Designing a minibinder against a TrmB domain protein

A tryptophan lay in a β-strand at the binding site of the target, the transcription regulator TrmB N-terminal domain-containing protein of Archaeoglobus sulfaticallidus. All structures and binding effects here were computed rather than measured, and may be mistaken.

Target sequence: MFYPYYDFDCDVAITEIRGLLKKKSEVKIVKAKLTVDACINALVSAQRESVKLILHVPQKISDAEAEAFKLLLTMDSLTVASLASLLSCSEAKARKLLQGLTARGLARQVKVGRQIQYEPGVNIPHPSALAGISMLYELKDGEPVGEKLLPPSISVNDAERMLKMIWDVKLSDYRLVYYPYHIWKTYEGGKEGIVAVDALTGNVNDFVSKLLAKTILFH

Starting binder, 67 residues: MEDKIVEAFKAKLRELGLDPSDVELEFSIPNGLIIIESPGATREQIREVIKEVSKEFLDEFRELLEQ

Backbone model:
């Protein structure tokens, strides 16, 4: 089975906050190759073992929530008051944004003494630590032949929007890449299961296995 | 080739103390689908055997992709 990924060439603007009192701000442009799972709209990274899931947000977030999330990733922690100041909005609106991110697992609430702070609920590596499929494997031109080519379920624009939720990105190019998996359909005690094996490494990909179990076994 | 993969799968099941006599494998090429029925094995046992067989026969499985 050939599984779809979008492989992007992009420039990522990274805001770093430095100094003893966090008074210094610097923006760096990082060239990156970012890969998005084209079935579920998830950030992934190509690795020697398998294609690894980095971030999947199961529910869409608003543009305001995305802006708050980027600030949270940049600052490492925020209060309702500090987010309200950064966004030039009311504390009621800032609280609602942070609560929305927490409900999605993108933020987590932490008490520091009497103060409530919010921290990132996910660990997102620096873009230079992520790998695109084209960085690890030589790509062959053309379409795979066969009946088990899994078409993308999301558009390139949807993938770009998801990446812009995390970082300020400018995409320069993209490729639709089909990645080979051997799919084992198993029957254990009358129950069906899926085991997806990365055909290039021989390793089981548990995330792809779970995804395909929902897609293949229910339909 | 497929016969070697089937025998390797059965051998791994025997190593786990399982009876492979009812095991069925079907290769659906070019679809990249391998159908297995292995009664009496747990999901975790089957996953582990699949992992071991897939690594042992990696080159053979890659040949199937090239068709």
């Amino acid at each position: 089975m050939f599984y779809p990924y979008y492989d992007f060439d992009c420039d990522v603007a990274i805001t770093e906050i430095r100094g003893l009192l966090k008074k210094k701000s610097e923006v760096k442009i990082v060239k990156a190759k970012l890969t998005v799972d084209a079935c579920i709209n998830a950030l992934v990274s190509a690795q020697r073992e398998s294609v690894k899931l980095i971030l999947h947000v199961p529910q869409k977030i608003s543009d305001a929530e995305a802006e708050a999330f980027k600030l949270l990733l940049t600052m490492d922690s925020l209060t309702v008051a500090s987010l309200a100041s950064l966004l030039s909005c009311s504390e009621a609106k800032a609280r609602k944004l942070l609560q929305g991110l927490t409900a999605r697992g993108l933020a987590r609430q932490v008490k520091v003494g009497r103060q409530i702070q919010y921290e990132p609920g996910v660990n997102i590596p620096h873009p230079s630590a992520l790998a695109g499929i084209s960085m690890l494997y030589e790509l062959k031109d053309g379409e795979p032949v066969g009946e088990k080519l899994l078409p993308p379920s999301i558009s390139v624009n949807d993938a770009e929007r998801m990446l812009k939720m995390i970082w300020d990105v400018k995409l320069s190019d993209y490729r639709l890449v089909y990645y080979p998996y051997h799919i084992w359909k198993t029957y254990e005690g009358g129950k069906e299961g899926i085991v997806a094996v990365d055909a290039l490494t021989g390793n089981v990909n548990d995330f792809v296995s779970k995804l395909l179990a929902k897609t293949i076994l229910f339909h | 080739m497929e016969d070697k993969i089937v025998e390797a799968f059965k051998a791994k099941l025997r190593e786990l103390g399982l009876d492979p006599s009812d095991v069925e494998l079907e290769f659906s090429i070019p679809n990249g689908l391998i159908i297995i029925e292995s009664p009496g094995a747990t999901r975790e046992q089957i996953r582990e055997v699949i992992k071991e067989v897939s690594k042992e026969f990696l080159d053979e499985f890659r040949e199937l992709l090239e068709q």

That tryptophan was target W184. The binder's second strand paired with target I183, K185 and Y187 through backbone hydrogen bonds, while its second helix lay across the neighbouring strands and the loop from target A199 to V204. Each step changed the template, meaning the best design so far.

Step 1. In the K55V variant, predicted recognition of the target was intact. Binder K55, in the second helix, had touched target G202 and hydrogen-bonded to N203. Valine kept only the G202 contact, which binder S54 now shared, so the hydrogen bond seemed dispensable. The template stayed as it was.

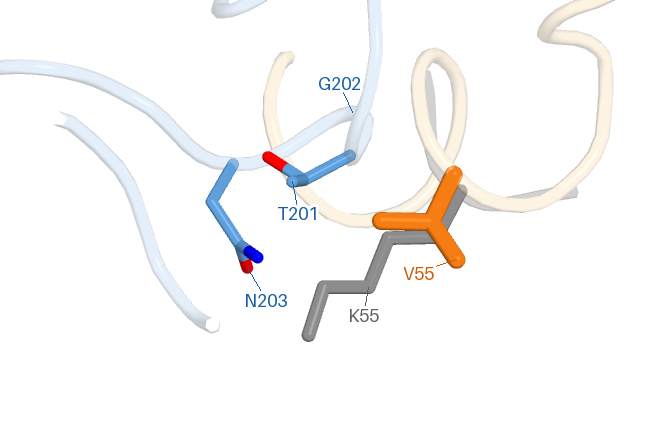
K55V near target T201, G202 and N203, with the old side chain gray, the new one orange and target residues blue. Each close-up shows one of several predicted models, with close polar atoms joined by dashes; the description keeps to bonds found in a majority of the models.

Step 2. Relative to the template, I46G+L65N made the modelled interaction far weaker. In the second helix, binder I46 had rested on target T186, and binder L65 on target P180, H182 and A199. The variant could not be placed reliably and was dropped. Lost hydrophobic surface or a helix loosened by glycine could have been responsible.

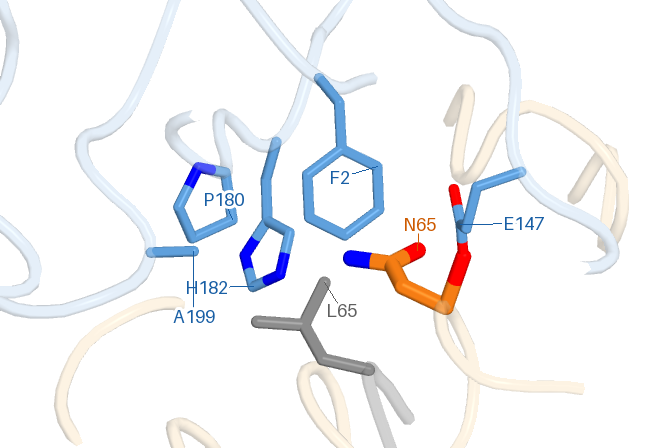
L65N beside target P180, H182 and A199.

Step 3. When I35T+I36N was introduced, predicted binding weakened. In the pairing strand, binder I35 had touched target Y187, and binder I36 had covered target W184 and T186. Polar replacements probably suited this largely aromatic surface poorly, though no dependable binding geometry emerged to show it. The pair was discarded.

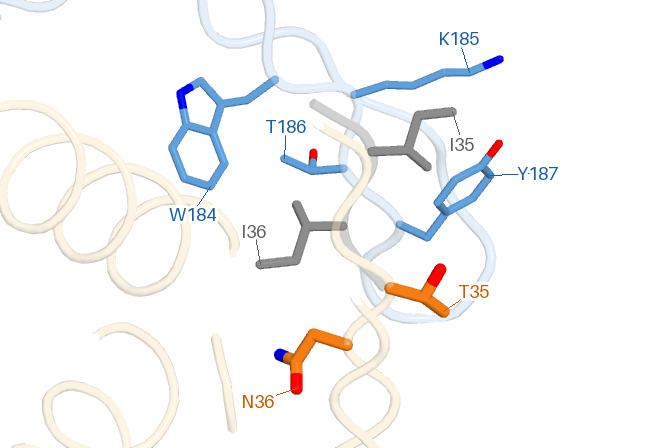
I35T+I36N laid onto the template's pose, along target W184 to Y187.

Step 4. The predicted affinity of I35T+I36K was compromised. Lysine put a charge where binder I36 had met target W184 and T186, and the complex was again uncertain. Burying a charge is costly, but this step and the previous one shared I35T, so neither isolated position 36. The template was retained.

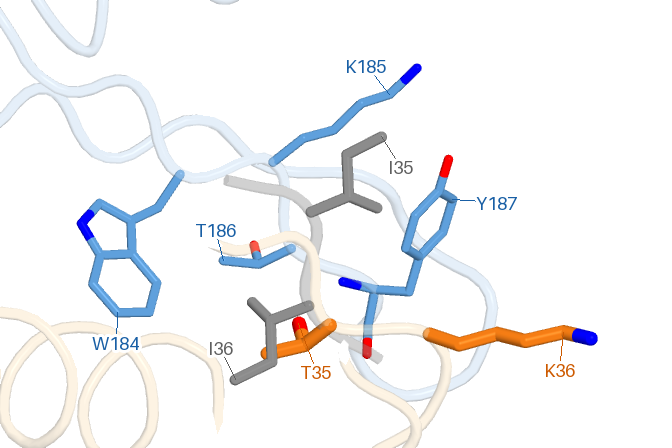
I35T+I36K superimposed on the template's pose, along target W184 to Y187.

Step 5. The F9M variant was predicted to lose affinity. Binder F9 had reached from the first helix to target W184, whereas the methionine variant had no trustworthy placement and was set aside. Since methionine is also hydrophobic, this single change suggested that the ring's size or rigid shape mattered.

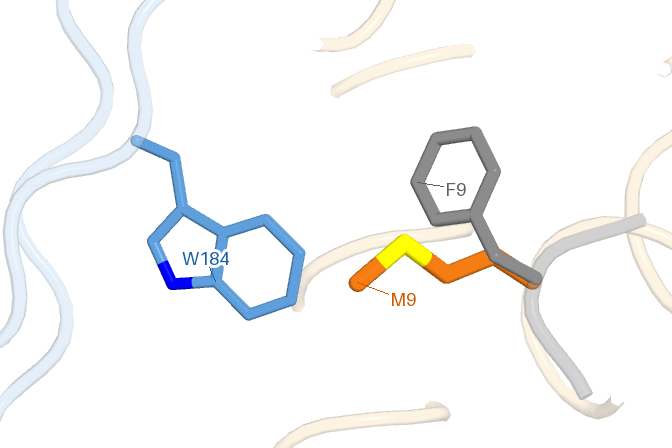
F9M next to target W184.

Step 6. In the I35E+V53G variant, computed recognition was far poorer. Binder I35 had lain against target Y187, while binder V53, in the second helix, had only grazed target W184. No reliable arrangement was found. Glutamate may have suited the ring badly, or glycine may have destabilized the helix; neither was kept.

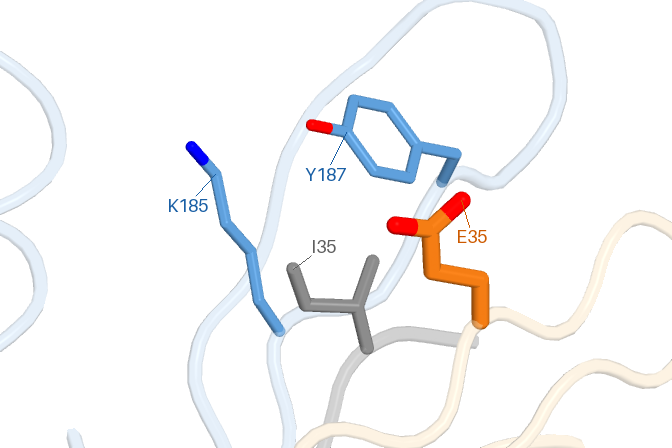
I35E laid onto the template's pose, near target K185 and Y187.

Step 7. Relative to the template, K55Q made the predicted interaction neither stronger nor weaker. Glutamine preserved the contact with target G202 and the hydrogen bond to N203, and binder S54 again reached G202. Binder L25 left target W184, and binder R43 lost its salt bridge to target E188, without evident net cost. The change was not adopted.

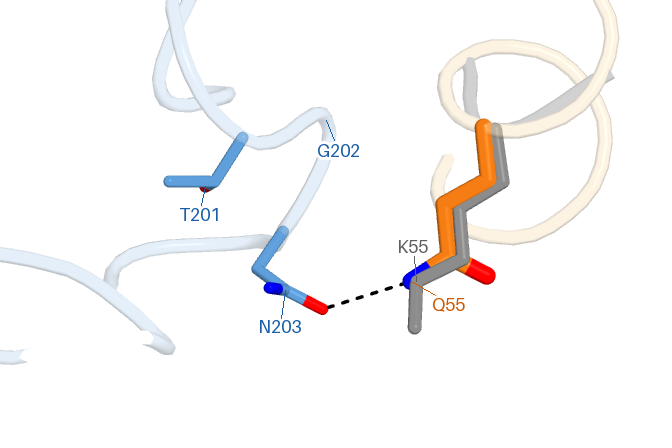
K55Q beside target T201, G202 and N203.

Step 8. With I50S introduced, expected binding weakened greatly. Binder I50 had projected from the second helix onto target W184 and V195. Small, polar serine probably left this hydrophobic space unfilled, although the variant's position was too uncertain to confirm that. Isoleucine stayed.

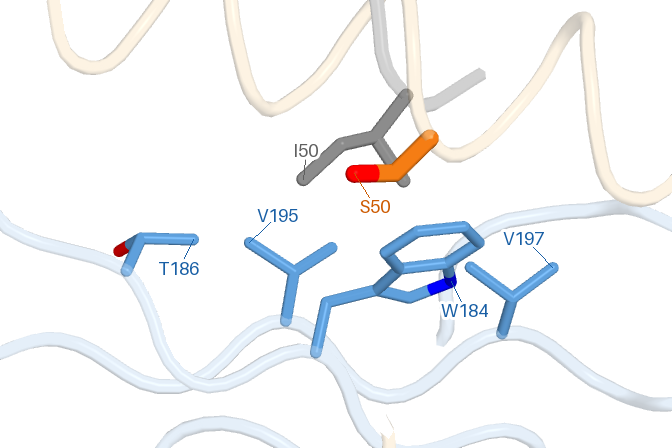
I50S among target W184, T186, V195 and V197.

Step 9. Predicted affinity for G32Q+R43F was improved. Binder G32, in the pairing strand, had scarcely reached the target; glutamine touched target M1, hydrogen-bonded to its backbone and added backbone pairing with I183. In the second helix, binder position 43 traded its salt bridge with target E188 for nonpolar contact with G193 and V195. Either change could have supplied the gain, and the pair entered the template.

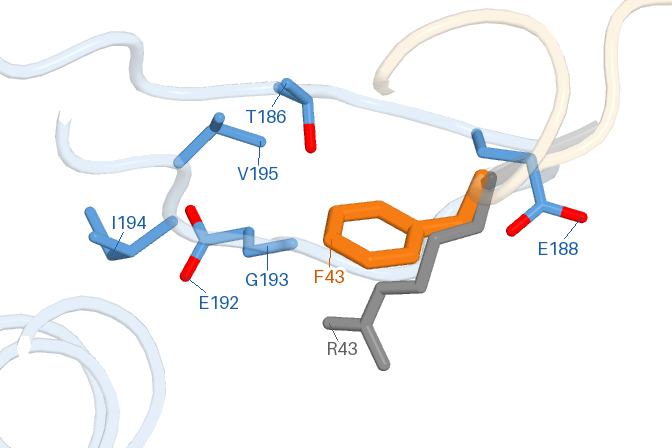
R43F near target E188, G193 and V195.

Step 10. The L58M variant was expected to keep the template's affinity. Binder L58, in the second helix, had touched target L200 and T201, and methionine shifted along that loop to T201 and G202. Binder Q32 also gained a hydrogen bond to the backbone of target K148. The loop apparently accepted either hydrophobic side chain, and leucine remained.

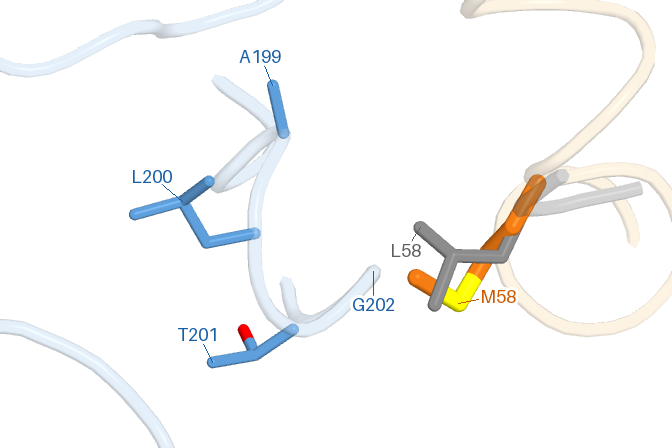
L58M against the target loop from A199 to G202.

Step 11. In the I29T+I34V variant, modelled recognition was poorer. Binder loop position 29 had no persistent target contact before or after. In the strand, valine preserved isoleucine's backbone bonds to target I183 and K185 and its contact with W184. Binder F61 and L65 even gained contacts, so the interface did not explain the loss. Both changes were dropped.

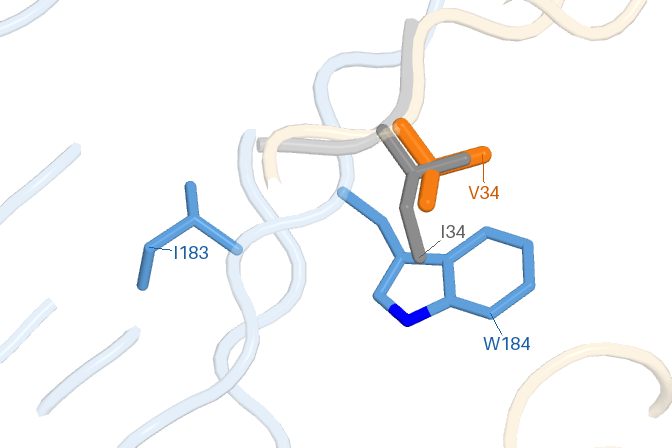
I34V beside target I183 and W184.

Step 12. Relative to the template, F9R+E37K made the predicted interaction far weaker. Arginine replaced the binder's ring beside target W184, while binder E37, in the strand, had only brushed target Y187. The variant had no credible placement and was rejected. Loss of the ring fitted step 5, but a contribution from E37K could not be excluded.

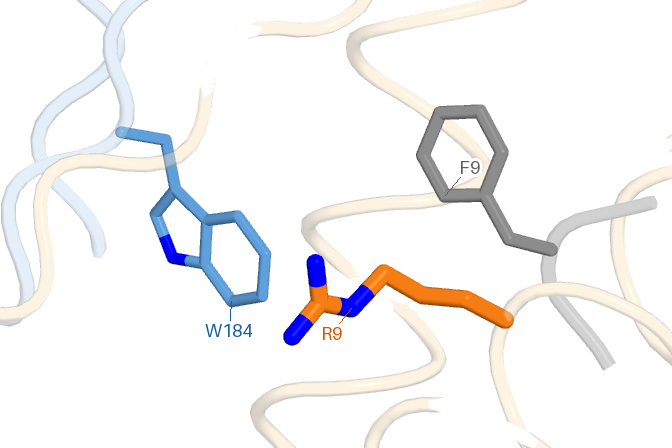
F9R next to target W184.

Step 13. When T42R+F43L was introduced, computed binding weakened sharply. Binder loop position 42 hardly touched target E188 in either form. Leucine at 43 met E188 in place of target G193 and V195, and binder R47 lost contact with target V204. These nonpolar losses may have outweighed new contacts made by binder Q32, S38 and L65. The template was unchanged.

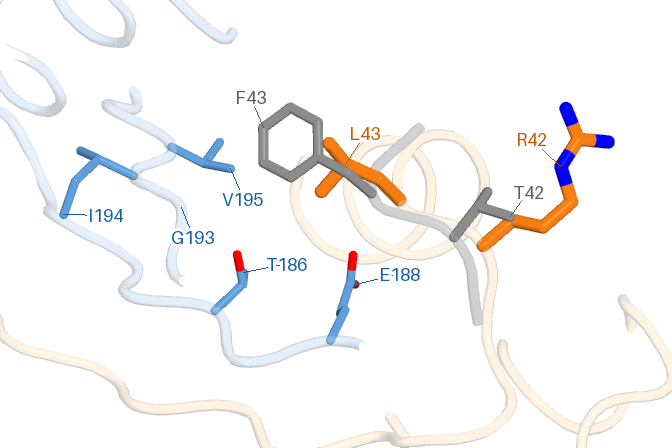
T42R+F43L near target E188, G193 and V195.

Step 14. Expected affinity for L33I+L65A was compromised. Binder L33, in the strand, had rested on target I183, but isoleucine only skimmed I183 and K185. Alanine at binder position 65 likewise kept little of leucine's contact with target H182. Looser packing at either place could have explained the result, and both leucines stayed.

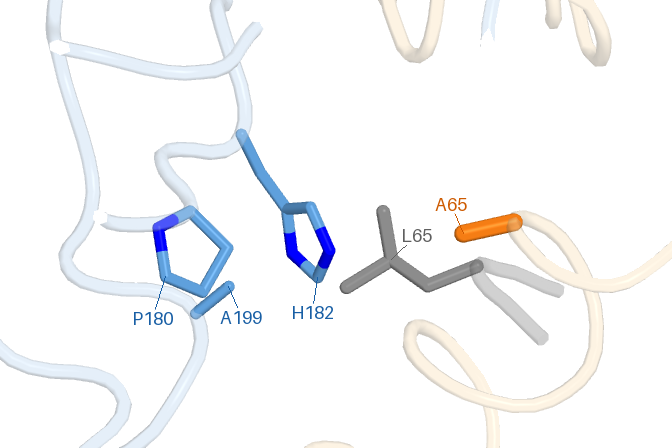
L65A beside target P180, H182 and A199.

Step 15. The K51R+R62D variant was predicted to gain affinity. In the second helix, arginine at 51 kept lysine's contact with target V204. Binder R62 had made only glancing contact with target H182 and A199, whereas the shorter aspartate hydrogen-bonded to H182. Binder Q32 also bonded to the backbone of target K148. The new bonds may have outweighed a like-charge approach between binder E66 and target E147. Neither change was tested alone, and both joined the template.

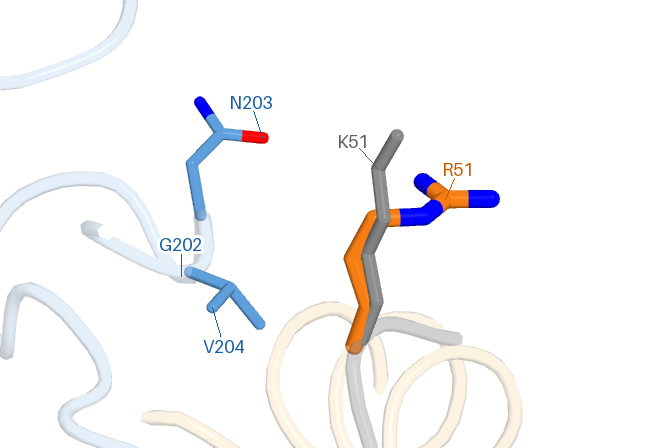
K51R near target G202, N203 and V204.

Step 16. In the I36V variant, predicted recognition was better. Valine retained the strand's contacts with target W184 and T186 and its backbone bonds to K185 and Y187, so the contacts did not explain the gain. A smaller side chain, still hydrophobic and β-branched, may have fitted more easily. The change was kept.

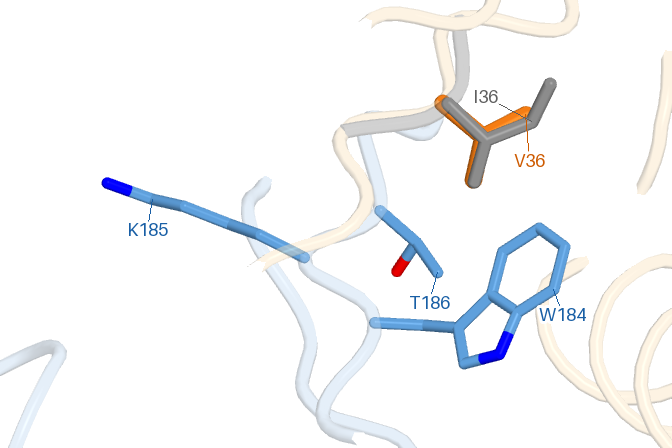
I36V against target W184, K185 and T186.

The best design overall carried G32Q+I36V+R43F+K51R+R62D and was predicted to bind far better than the starting binder, with a confidently modelled interface.

Final binder: MEDKIVEAFKAKLRELGLDPSDVELEFSIPNQLIIVESPGATFEQIREVIREVSKEFLDEFDELLEQ

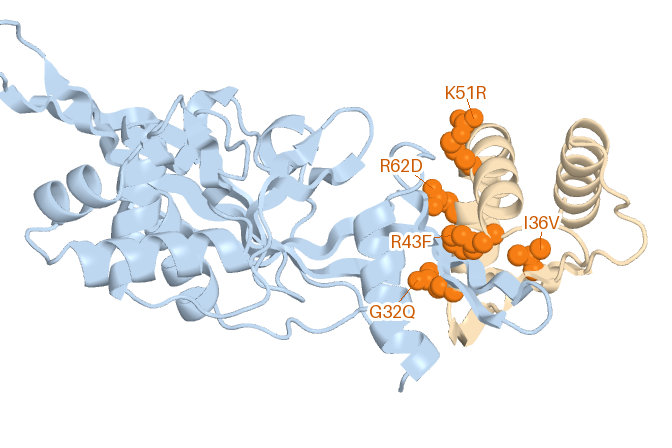
The final complex, with the target pale blue, the binder pale orange and side chains differing from the start as orange spheres.

The predictions favored a binder that paired a strand with target I183 to Y187 and surrounded target W184 with hydrophobic side chains. Single changes supported phenylalanine at binder position 9, isoleucine over serine at 50, and valine over isoleucine at 36. Paired changes, less conclusively, supported keeping binder L33, I34, I35, I46 and L65.

Around that core, the favored design set binder F43 on target V195 and binder D62 within hydrogen-bonding reach of target H182, though these arrived together with binder Q32 and R51, respectively. Binder position 55 tolerated valine or glutamine, and 58 tolerated methionine. The predictions argued against putting polar or charged residues on the hydrophobic face, introducing glycine into the second helix, or cutting large nonpolar contacts down to very small side chains.